Covering a Mixed Greasy and Charged Face on a DUF1795 Domain

The site poses a mixed chemical problem. Exposed hydrophobic side chains on the target's strands lie close to lysines, aspartates and glutamines, so a binder has to cover the greasy surface without burying charge that nothing answers. The target is a DUF1795 domain-containing protein from Pseudomonadota, and the binder is a 93-residue minibinder. All structures and all changes in binding described here were computed; none was measured.

Target sequence: MQNIGEGSLDIPGEWHNRTVNVFTAQGPGVPGLSVTVNRDRLPFQTTLNDYTQQQSHKLAQQLKGWELIDEVSLEVDGRAARQLEFSWETDDAGPVHQVLLCVADGQTLLNLAASFGGRMSEAQVAEAKRILHSFRFAAPEDAGSAASSAA

Starting binder sequence: DEEEEDEDDEEAAAAGFSLYAFLIFSALFALGIIDVENATDPAEAVNIFIKFLRRNGGGEDEAELPLLEDAVRRLVEAFMQFPSEEERERRRR

Computed backbone of the complex, before any changes:
């Protein structure tokens, strides 16, 4: 059983969910805050902290003008999470300011990113973080759906 | 001797590649460069992605650029669900 936002499909659990979600604050093609989500897996024998540290180090080498603004450990819906706030520079499209939230659920890794073309004000960063921190995992089987089946 | 060190480097590079591509992809939406509703041509979206990756890929080897390019192309095609060029030409008629 695998869930999607609108519901669920009876897809075997060993099948890989490759869904990417994209949300934009403005209309299509208009610059603004966006939120994106993908799914990944923690490498074997790698902790969330080790993973995010390794990724942060690589991103610092790969992204021009990289500046790490903040890095914290927290919980999201009872799961361990790491949050990175950083900026980097494009050559012709201006600066990028992102907040990355990596949430571990066992070996499953959920990556959420809030992105903005330009520099976010303190209020904008707070709103971006509020949105990311609002994430909640669906119940293993939605209580309403499971109750109906059991009845 | 080809010891375990080479494997570790490749594993680390692969992991960084995926998150790196994700963050670049995410930035393109925030910059307003990729737009699902404005029917951005899939080939143009891929080219924009590759251009950003090459400019912002820093010290990554040029030997790794083709692998990164393929990964970005597959991500954009799978996510955007763009029709083939043949279908686009038919729709434009």
């Amino acid at each position: 059983m695998q869930n999607i936002g609108e519901g669920s499909l009876d897809i075997p659990g060993e099948w890989h969910n490759r869904t990417v979600n994209v949300f934009t604050a403005q209309g299509p093609g208009v610059p603004g805050l966006s939120v994106t989500v993908n799914r990944d897996r923690l490498p074997f024998q790698t902790t969330l902290n080790d993973y995010t540290q390794q990724q942060s180090h690589k991103l610092a080498q790969q992204l021009k003008g990289w500046e790490l603004i903040d890095e914290v450990s927290l919980e999201v819906d009872g799961r361990a999470a790491r949050q990175l706030e950083f900026s980097w520079e494009t050559d012709d499209a201006g600066p990028v300011h992102q907040v990355l939230l990596c949430v571990a659920d066992g070996q499953t890794l959920l990556n959420l990113a809030a992105s903005f073309g330009g520099r976010m004000s303190e209020a904008q960063v707070a709103e971006a973080k509020r949105i990311l921190h609002s994430f909640r995992f669906a119940a293993p089987e939605d209580a309403g759906s499971a109750a109906s089946s059991a009845a | 001797d080809e010891e375990e060190e080479d494997e570790d480097d490749e594993e680390a590079a692969a992991a960084g590649f995926s998150l790196y591509a994700f963050l670049i992809f995410s930035a393109l939406f925030a910059l307003g460069i990729i737009d699902v509703e404005n029917a951005t041509d899939p080939a143009e979206a891929v080219n924009i992605f590759i251009k950003f990756l090459r400019r912002n890929g820093g010290g990554e080897d040029e030997a790794e650029l083709p692998l990164l390019e393929d990964a970005v192309r597959r991500l954009v095609e799978a996510f955007m669900q763009f029709p083939s060029e043949e279908e686009r030409e038919r729709r434009r008629r």

In the starting model, the binder's helix 1 supplied most of the contacts. F22, L23, A27 and L31 lay over target strand residues such as T36, F86, W88 and V96. Helix 2 approached target P28 and G29, helix 3 and the loop after it met D92 and Q62, and helix 4 reached V20 and V22. Each variant below changed the parent sequence, meaning the best design up to that point.

1. The first variant combined A12→G and A27→I, both in helix 1, and was predicted to leave binding about the same. The parent sequence stayed as it was. A27 had touched target W88 and V96; I27 kept both and added Q98, S115 and F116. G12 lost a slight contact with target K58. Glycine loosens helices, which may have offset the larger isoleucine, but the pair was not separated.

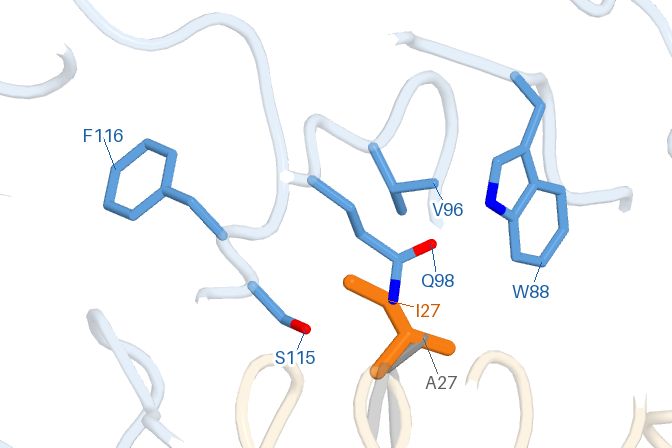
Close-up of A27→I, with the old side chain in gray, the new one in orange and target residues W88, V96, Q98, S115 and F116 in blue. Each close-up shows one of several predicted models, with close polar atoms joined by dashes; only those that persist from model to model count as bonds in the text.

2. L31→D, near the end of helix 1, was paired with E37→A in helix 2. This variant was predicted to diminish binding and was not kept. L31 had rested on target A93 and V96, and E37 on P28; with both changed, the interface could not be modelled reliably. A charged aspartate probably suits the hydrophobic A93 and V96 poorly, though E37→A may have contributed.

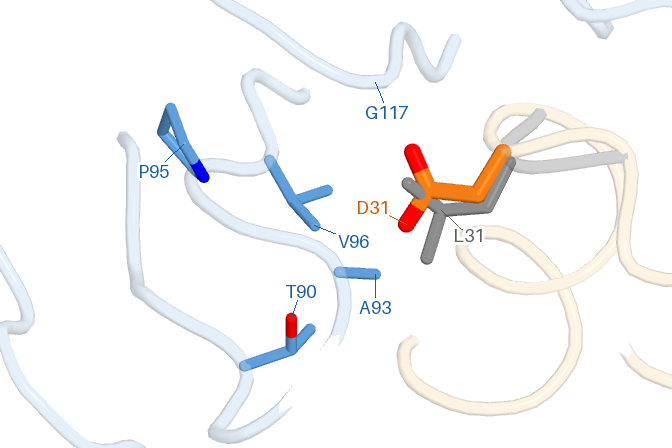
Close-up of L31→D, with target residues T90, A93, P95, V96 and G117.

3. Three helix 1 mutations came together: L19→M, F22→L and L23→H. Binding was predicted to diminish greatly, and the parent sequence was retained. L19 had touched target Q55 and L100, F22 had covered T36, V37, N38, N111 and A113, and L23 had sat against L59, F86 and Q98. None of these contacts could be placed with confidence afterward. Polar histidine among hydrophobic neighbors is a plausible cause, but the three effects cannot be divided.

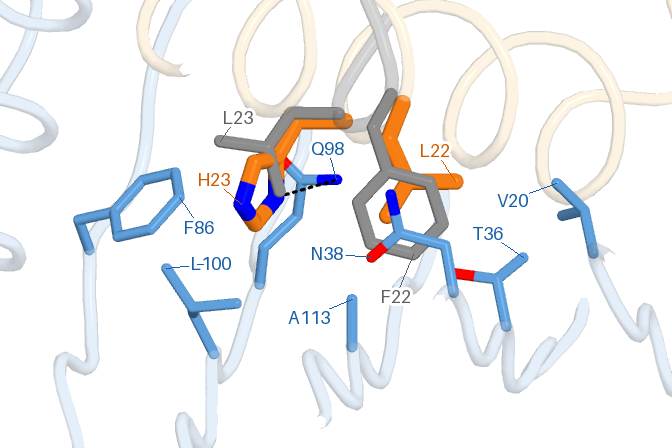
Close-up of L23→H and F22→L, with target residues V20, T36, N38, F86, Q98, L100 and A113.

4. D35→N, in helix 2, was predicted to make little difference to binding, and D35 remained. The aspartate side chain had hydrogen-bonded to the backbone of target G29 while resting on P28 and G29. Asparagine kept the packing but not the hydrogen bond, and nearby E37 lost its contact with P28. Asparagine is similar in size and still polar, which may be why so little changed.

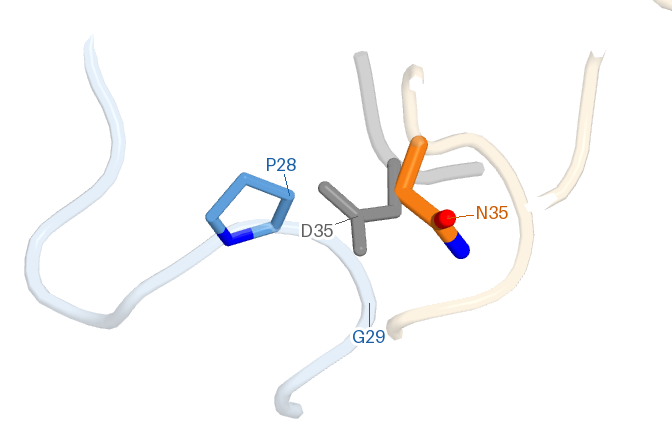
Close-up of D35→N, with target residues P28 and G29.

5. L31→Y, tested alone, was predicted to diminish binding, so leucine stayed. In the parent sequence this helix 1 side chain lay against target A93 and V96. The tyrosine model gave no dependable arrangement of the interface. Tyrosine is bulkier and carries a polar hydroxyl, either of which may fit poorly beside these small hydrophobic residues.

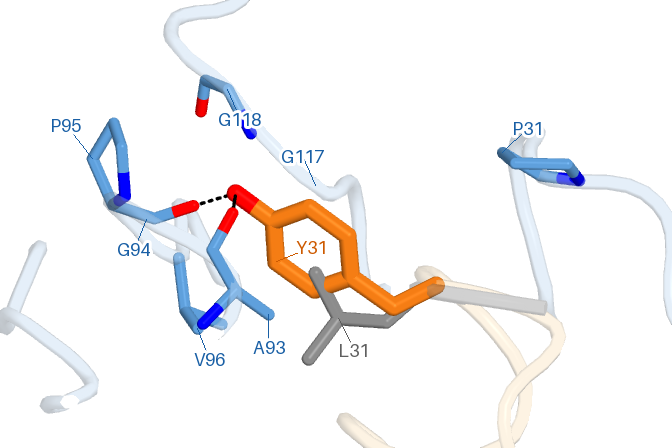
Close-up of L31→Y, with target residues P31, A93, G94, P95, V96, G117 and G118.

6. G58→K, in the loop after helix 3, was predicted to boost binding and entered the parent sequence. G58 had offered only a backbone-to-backbone hydrogen bond with target Q62. K58 kept it, added a side-chain hydrogen bond to the backbone of target A60, and lay along Q61, Q62, L63 and K64. A long, polar-tipped side chain probably gave this loop a reach that glycine lacks. Elsewhere, the binder's G16 and S18 gained hydrogen bonds to target K58 and D40.

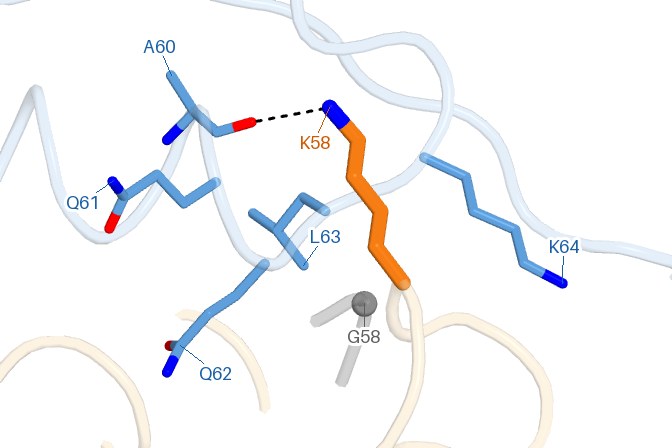
Close-up of G58→K, with target residues A60, Q61, Q62, L63 and K64.

7. L19→M in helix 1 and G57→T at the start of the loop were predicted, together, to leave binding about level. Neither was carried forward. M19 held the same target neighbors as L19: Q55, L100 and N111. T57, like G57, made only marginal contact, near Q62, L63 and K64. Methionine and leucine are both hydrophobic and similar in size, which fits the small effect.

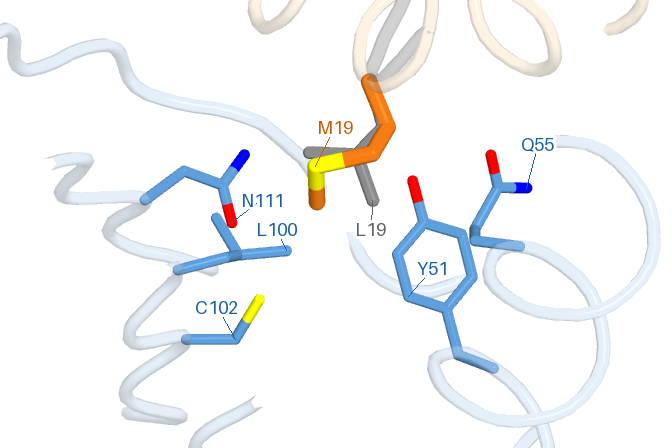
Close-up of L19→M, with target residues Y51, Q55, L100, C102 and N111.

8. D35→N was tried again, now beside K58, and was once more predicted to leave binding nearly unchanged. D35 was kept. Both side chains rested on target P28 and G29, and this time the parent model showed no hydrogen bond from D35 to lose. A negative charge appears to matter little here.

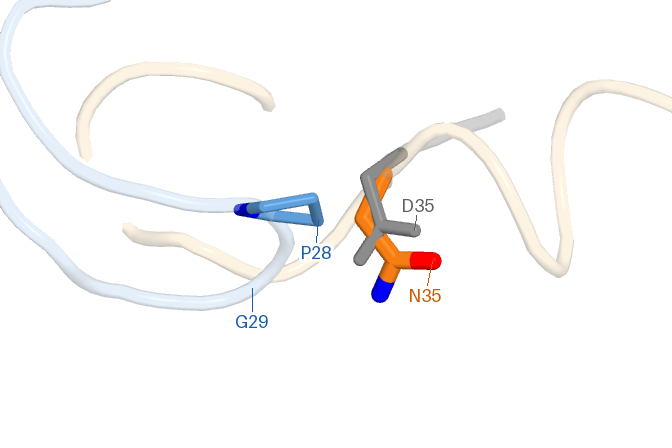
Close-up of D35→N in the later parent sequence, with target residues P28 and G29.

9. R55→K, in helix 3, and G57→T, in the loop, were together predicted to improve binding, and both were carried forward. K55 kept the salt bridge to target D92, as expected of another positive side chain, but lost a backbone hydrogen bond to K64. T57 still made only light contact. Several neighboring contacts also disappeared, so the contacts do not explain the gain, and neither mutation can claim it.

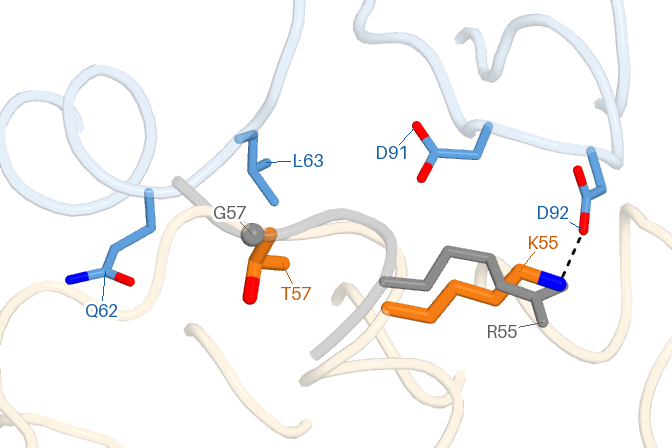
Close-up of R55→K and G57→T, with target residues Q62, L63, D91 and D92.

10. F17→Y, early in helix 1, was predicted to boost binding and joined the parent sequence. F17 had only grazed target K58, whereas Y17 packed against it. The added hydroxyl may make the ring more at ease beside a charged lysine. A30 also gained a backbone-to-backbone hydrogen bond with target G117, while F52 lost its contact with W88.

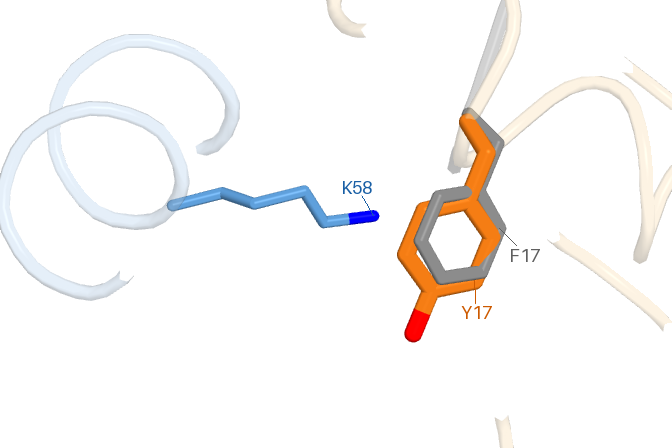
Close-up of F17→Y, with target residue K58.

11. L31→A in helix 1 was paired with P83→V, in a loop away from the target. The pair was predicted to weaken binding and was dropped. L31 had packed on target A93 and V96; A31 made only faint contact with P31, A93 and G117. Alanine is probably too small to cover this patch. Position 83 touched nothing before or after, though its influence was not tested separately.

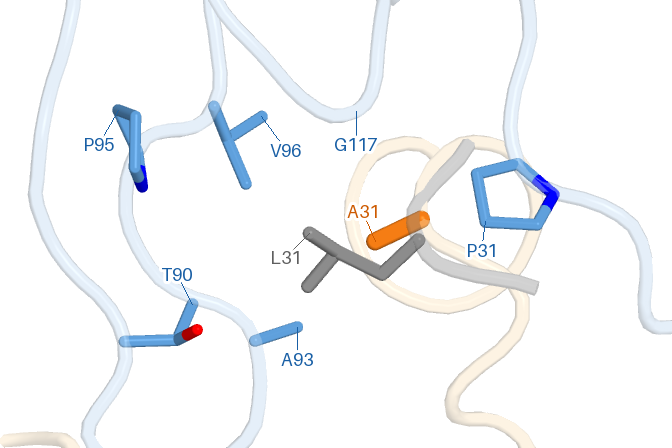
Close-up of L31→A, with target residues P31, T90, A93, P95, V96 and G117.

12. Y20→L, alone in helix 1, was predicted to diminish binding, and tyrosine stayed. Both side chains packed on target L59, Q62 and L63. Leucine lacks tyrosine's polar hydroxyl, which may matter beside Q62. The model also lost the A30 hydrogen bond to G117 and the contact between binder E60 and Q62, despite new packing by L23 and F25.

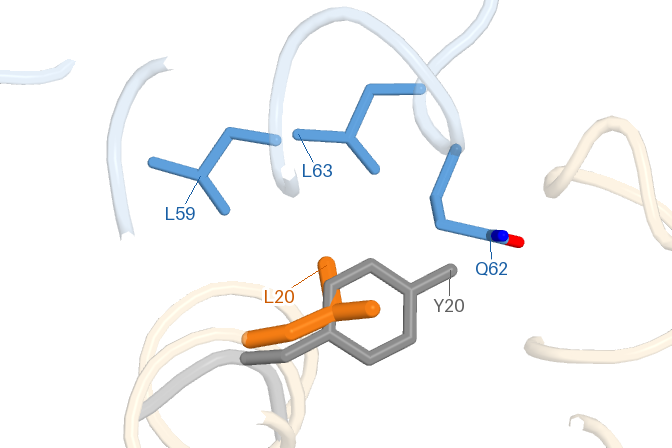
Close-up of Y20→L, with target residues L59, Q62 and L63.

13. D1→S at the N-terminus, I34→L in helix 2 and D61→T in a loop were predicted, as a set, to reduce binding. None was kept. Only I34 had been near the target, lightly touching P28 and G29, and L34 lost that contact. Positions 1 and 61 met nothing in either model. Contacts elsewhere were both gained and lost, so the cause remains unclear.

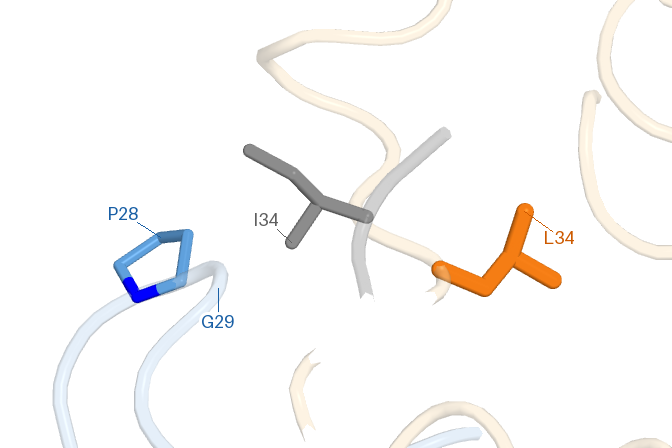
Close-up of I34→L, with target residues P28 and G29.

14. Y20→D, another single mutation in helix 1, was predicted to diminish binding severely, leaving Y20 in place. Tyrosine had covered target L59, Q62 and L63. Aspartate formed a salt bridge to target K58 and a hydrogen bond to Q62, but no longer packed on the two leucines. A small charged group probably cannot replace that hydrophobic cover, even with a lysine nearby.

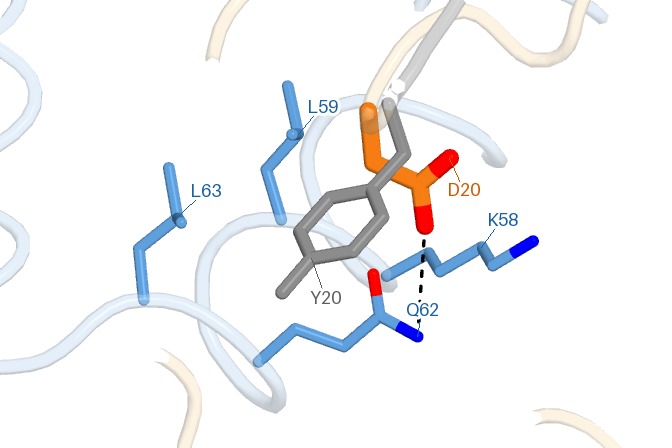
Close-up of Y20→D, with target residues K58, L59, Q62 and L63.

15. S18→V and S26→P, both in helix 1, were joined by E60→P in the loop, and binding was predicted to fall sharply. The parent sequence was unchanged. S18 lost its hydrogen bond to target D40, S26 lost its packing and hydrogen bond to T36, and position 60 kept only a faint touch on Q62. Proline tends to disrupt a helix, a likely problem at position 26, but the three mutations were not separated.

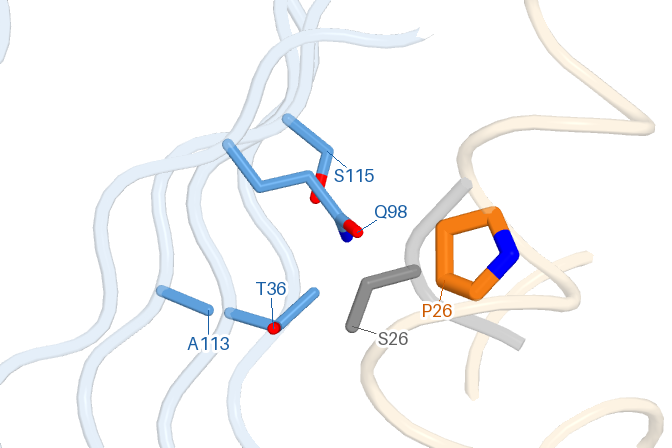
Close-up of S26→P, with target residues T36, Q98, A113 and S115.

16. F22→H in helix 1 and F79→M in helix 4 were together predicted to diminish binding, and both phenylalanines stayed. H22 gained a hydrogen bond to target T36 and still met V37, N38 and N111, but lost A113. M79 kept F79's contact with V22. Histidine is more polar than phenylalanine and may cover this patch less well, though the share of each mutation is unknown.

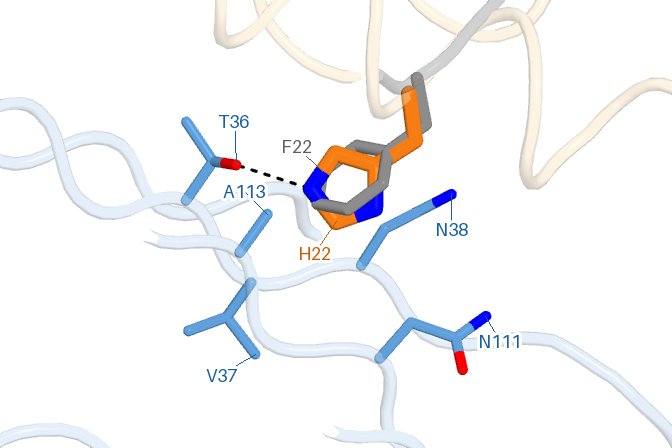
Close-up of F22→H, with target residues T36, V37, N38, N111 and A113.

17. F29→I, alone in helix 1, was predicted to weaken binding, and phenylalanine was retained. F29 had packed on target V22 and T24; I29 reached only V22. The smaller side chain probably covers less of the strand. D35, E37 and F52 gained contacts elsewhere, without a predicted net benefit.

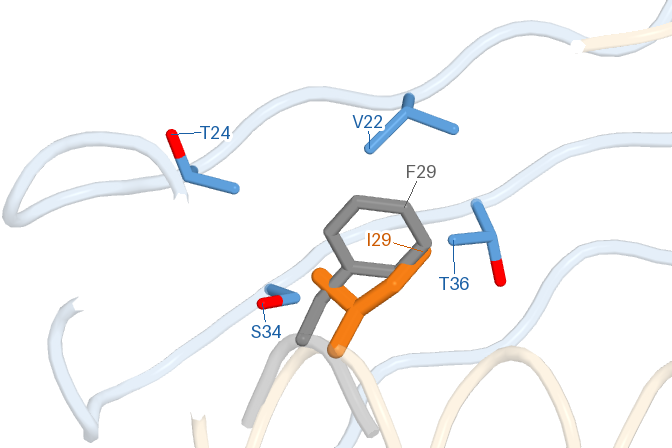
Close-up of F29→I, with target residues V22, T24, S34 and T36.

18. S18→R and Y20→L, in helix 1, were combined with E60→L in the loop. The set was predicted to boost binding, and all three were carried forward. R18 replaced a hydrogen bond to target D40 with a salt bridge, a natural match of opposite charges. L20 kept L59 and L63 but not Q62, while L60 still packed on Q62. E11 also gained contact with P43 and a side-chain hydrogen bond to the backbone of F44. Y20→L alone had been unfavorable, so its partners may have compensated, but their shares are unknown.

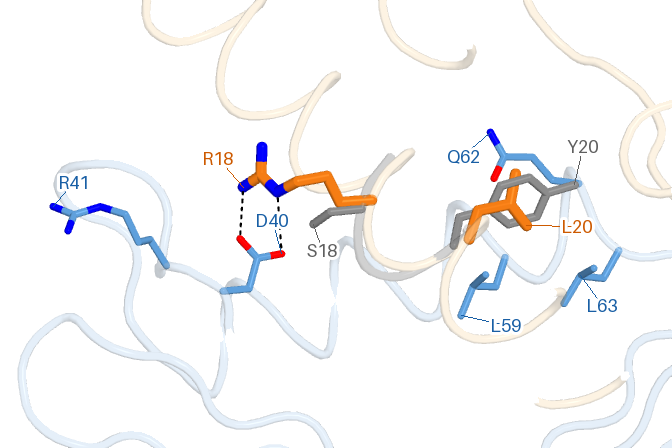
Close-up of Y20→L and S18→R, with target residues D40, R41, L59, Q62 and L63.

Best design sequence: DEEEEDEDDEEAAAAGYRLLAFLIFSALFALGIIDVENATDPAEAVNIFIKFLRKNTKGLDEAELPLLEDAVRRLVEAFMQFPSEEERERRRR

This last variant was the best overall, with predicted binding far better than the starting design's. It carries F17→Y, S18→R, Y20→L, R55→K, G57→T, G58→K and E60→L.

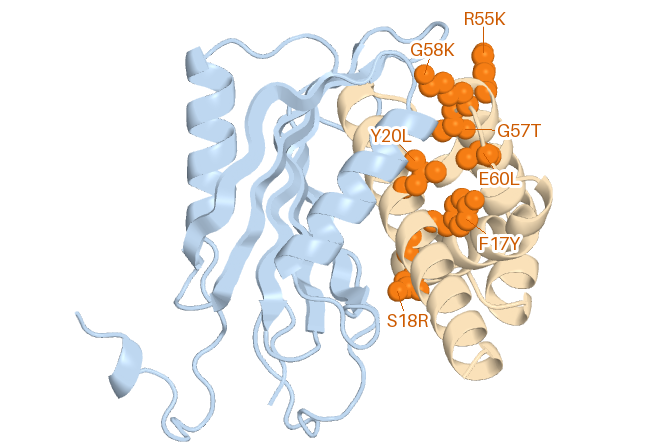
The whole final complex, with the target in pale blue, the binder in pale orange and the side chains that differ from the start as orange spheres.

What this target wants, as far as the predictions go, is a hydrophobic helix 1 with charged or polar groups at its margins. They favor leucine at 31, against A93 and V96: aspartate, tyrosine and alanine all did worse, although only tyrosine was tested alone. They favor phenylalanine at 29 over isoleucine, and support keeping it at 22, where both replacements came with other mutations. Position 19 seems to tolerate methionine.

Around the edge, lysine at 58 and tyrosine at 17 were each favored on their own. A positive side chain at 55 can pair with D92, and arginine at 18 with D40, but those gains came in combinations. Position 20 needs hydrophobic cover for L59 and L63. Aspartate there was strongly disfavored, while leucine was unfavorable alone yet acceptable alongside R18 and L60. At 35, aspartate and asparagine were nearly interchangeable.

The predictions advise against placing acidic groups over the hydrophobic patches, shrinking the large side chains of helix 1, or, more tentatively, putting proline within that helix. They also caution against counting contacts: a new salt bridge did not rescue D20, and extra packing by I27 brought no clear gain.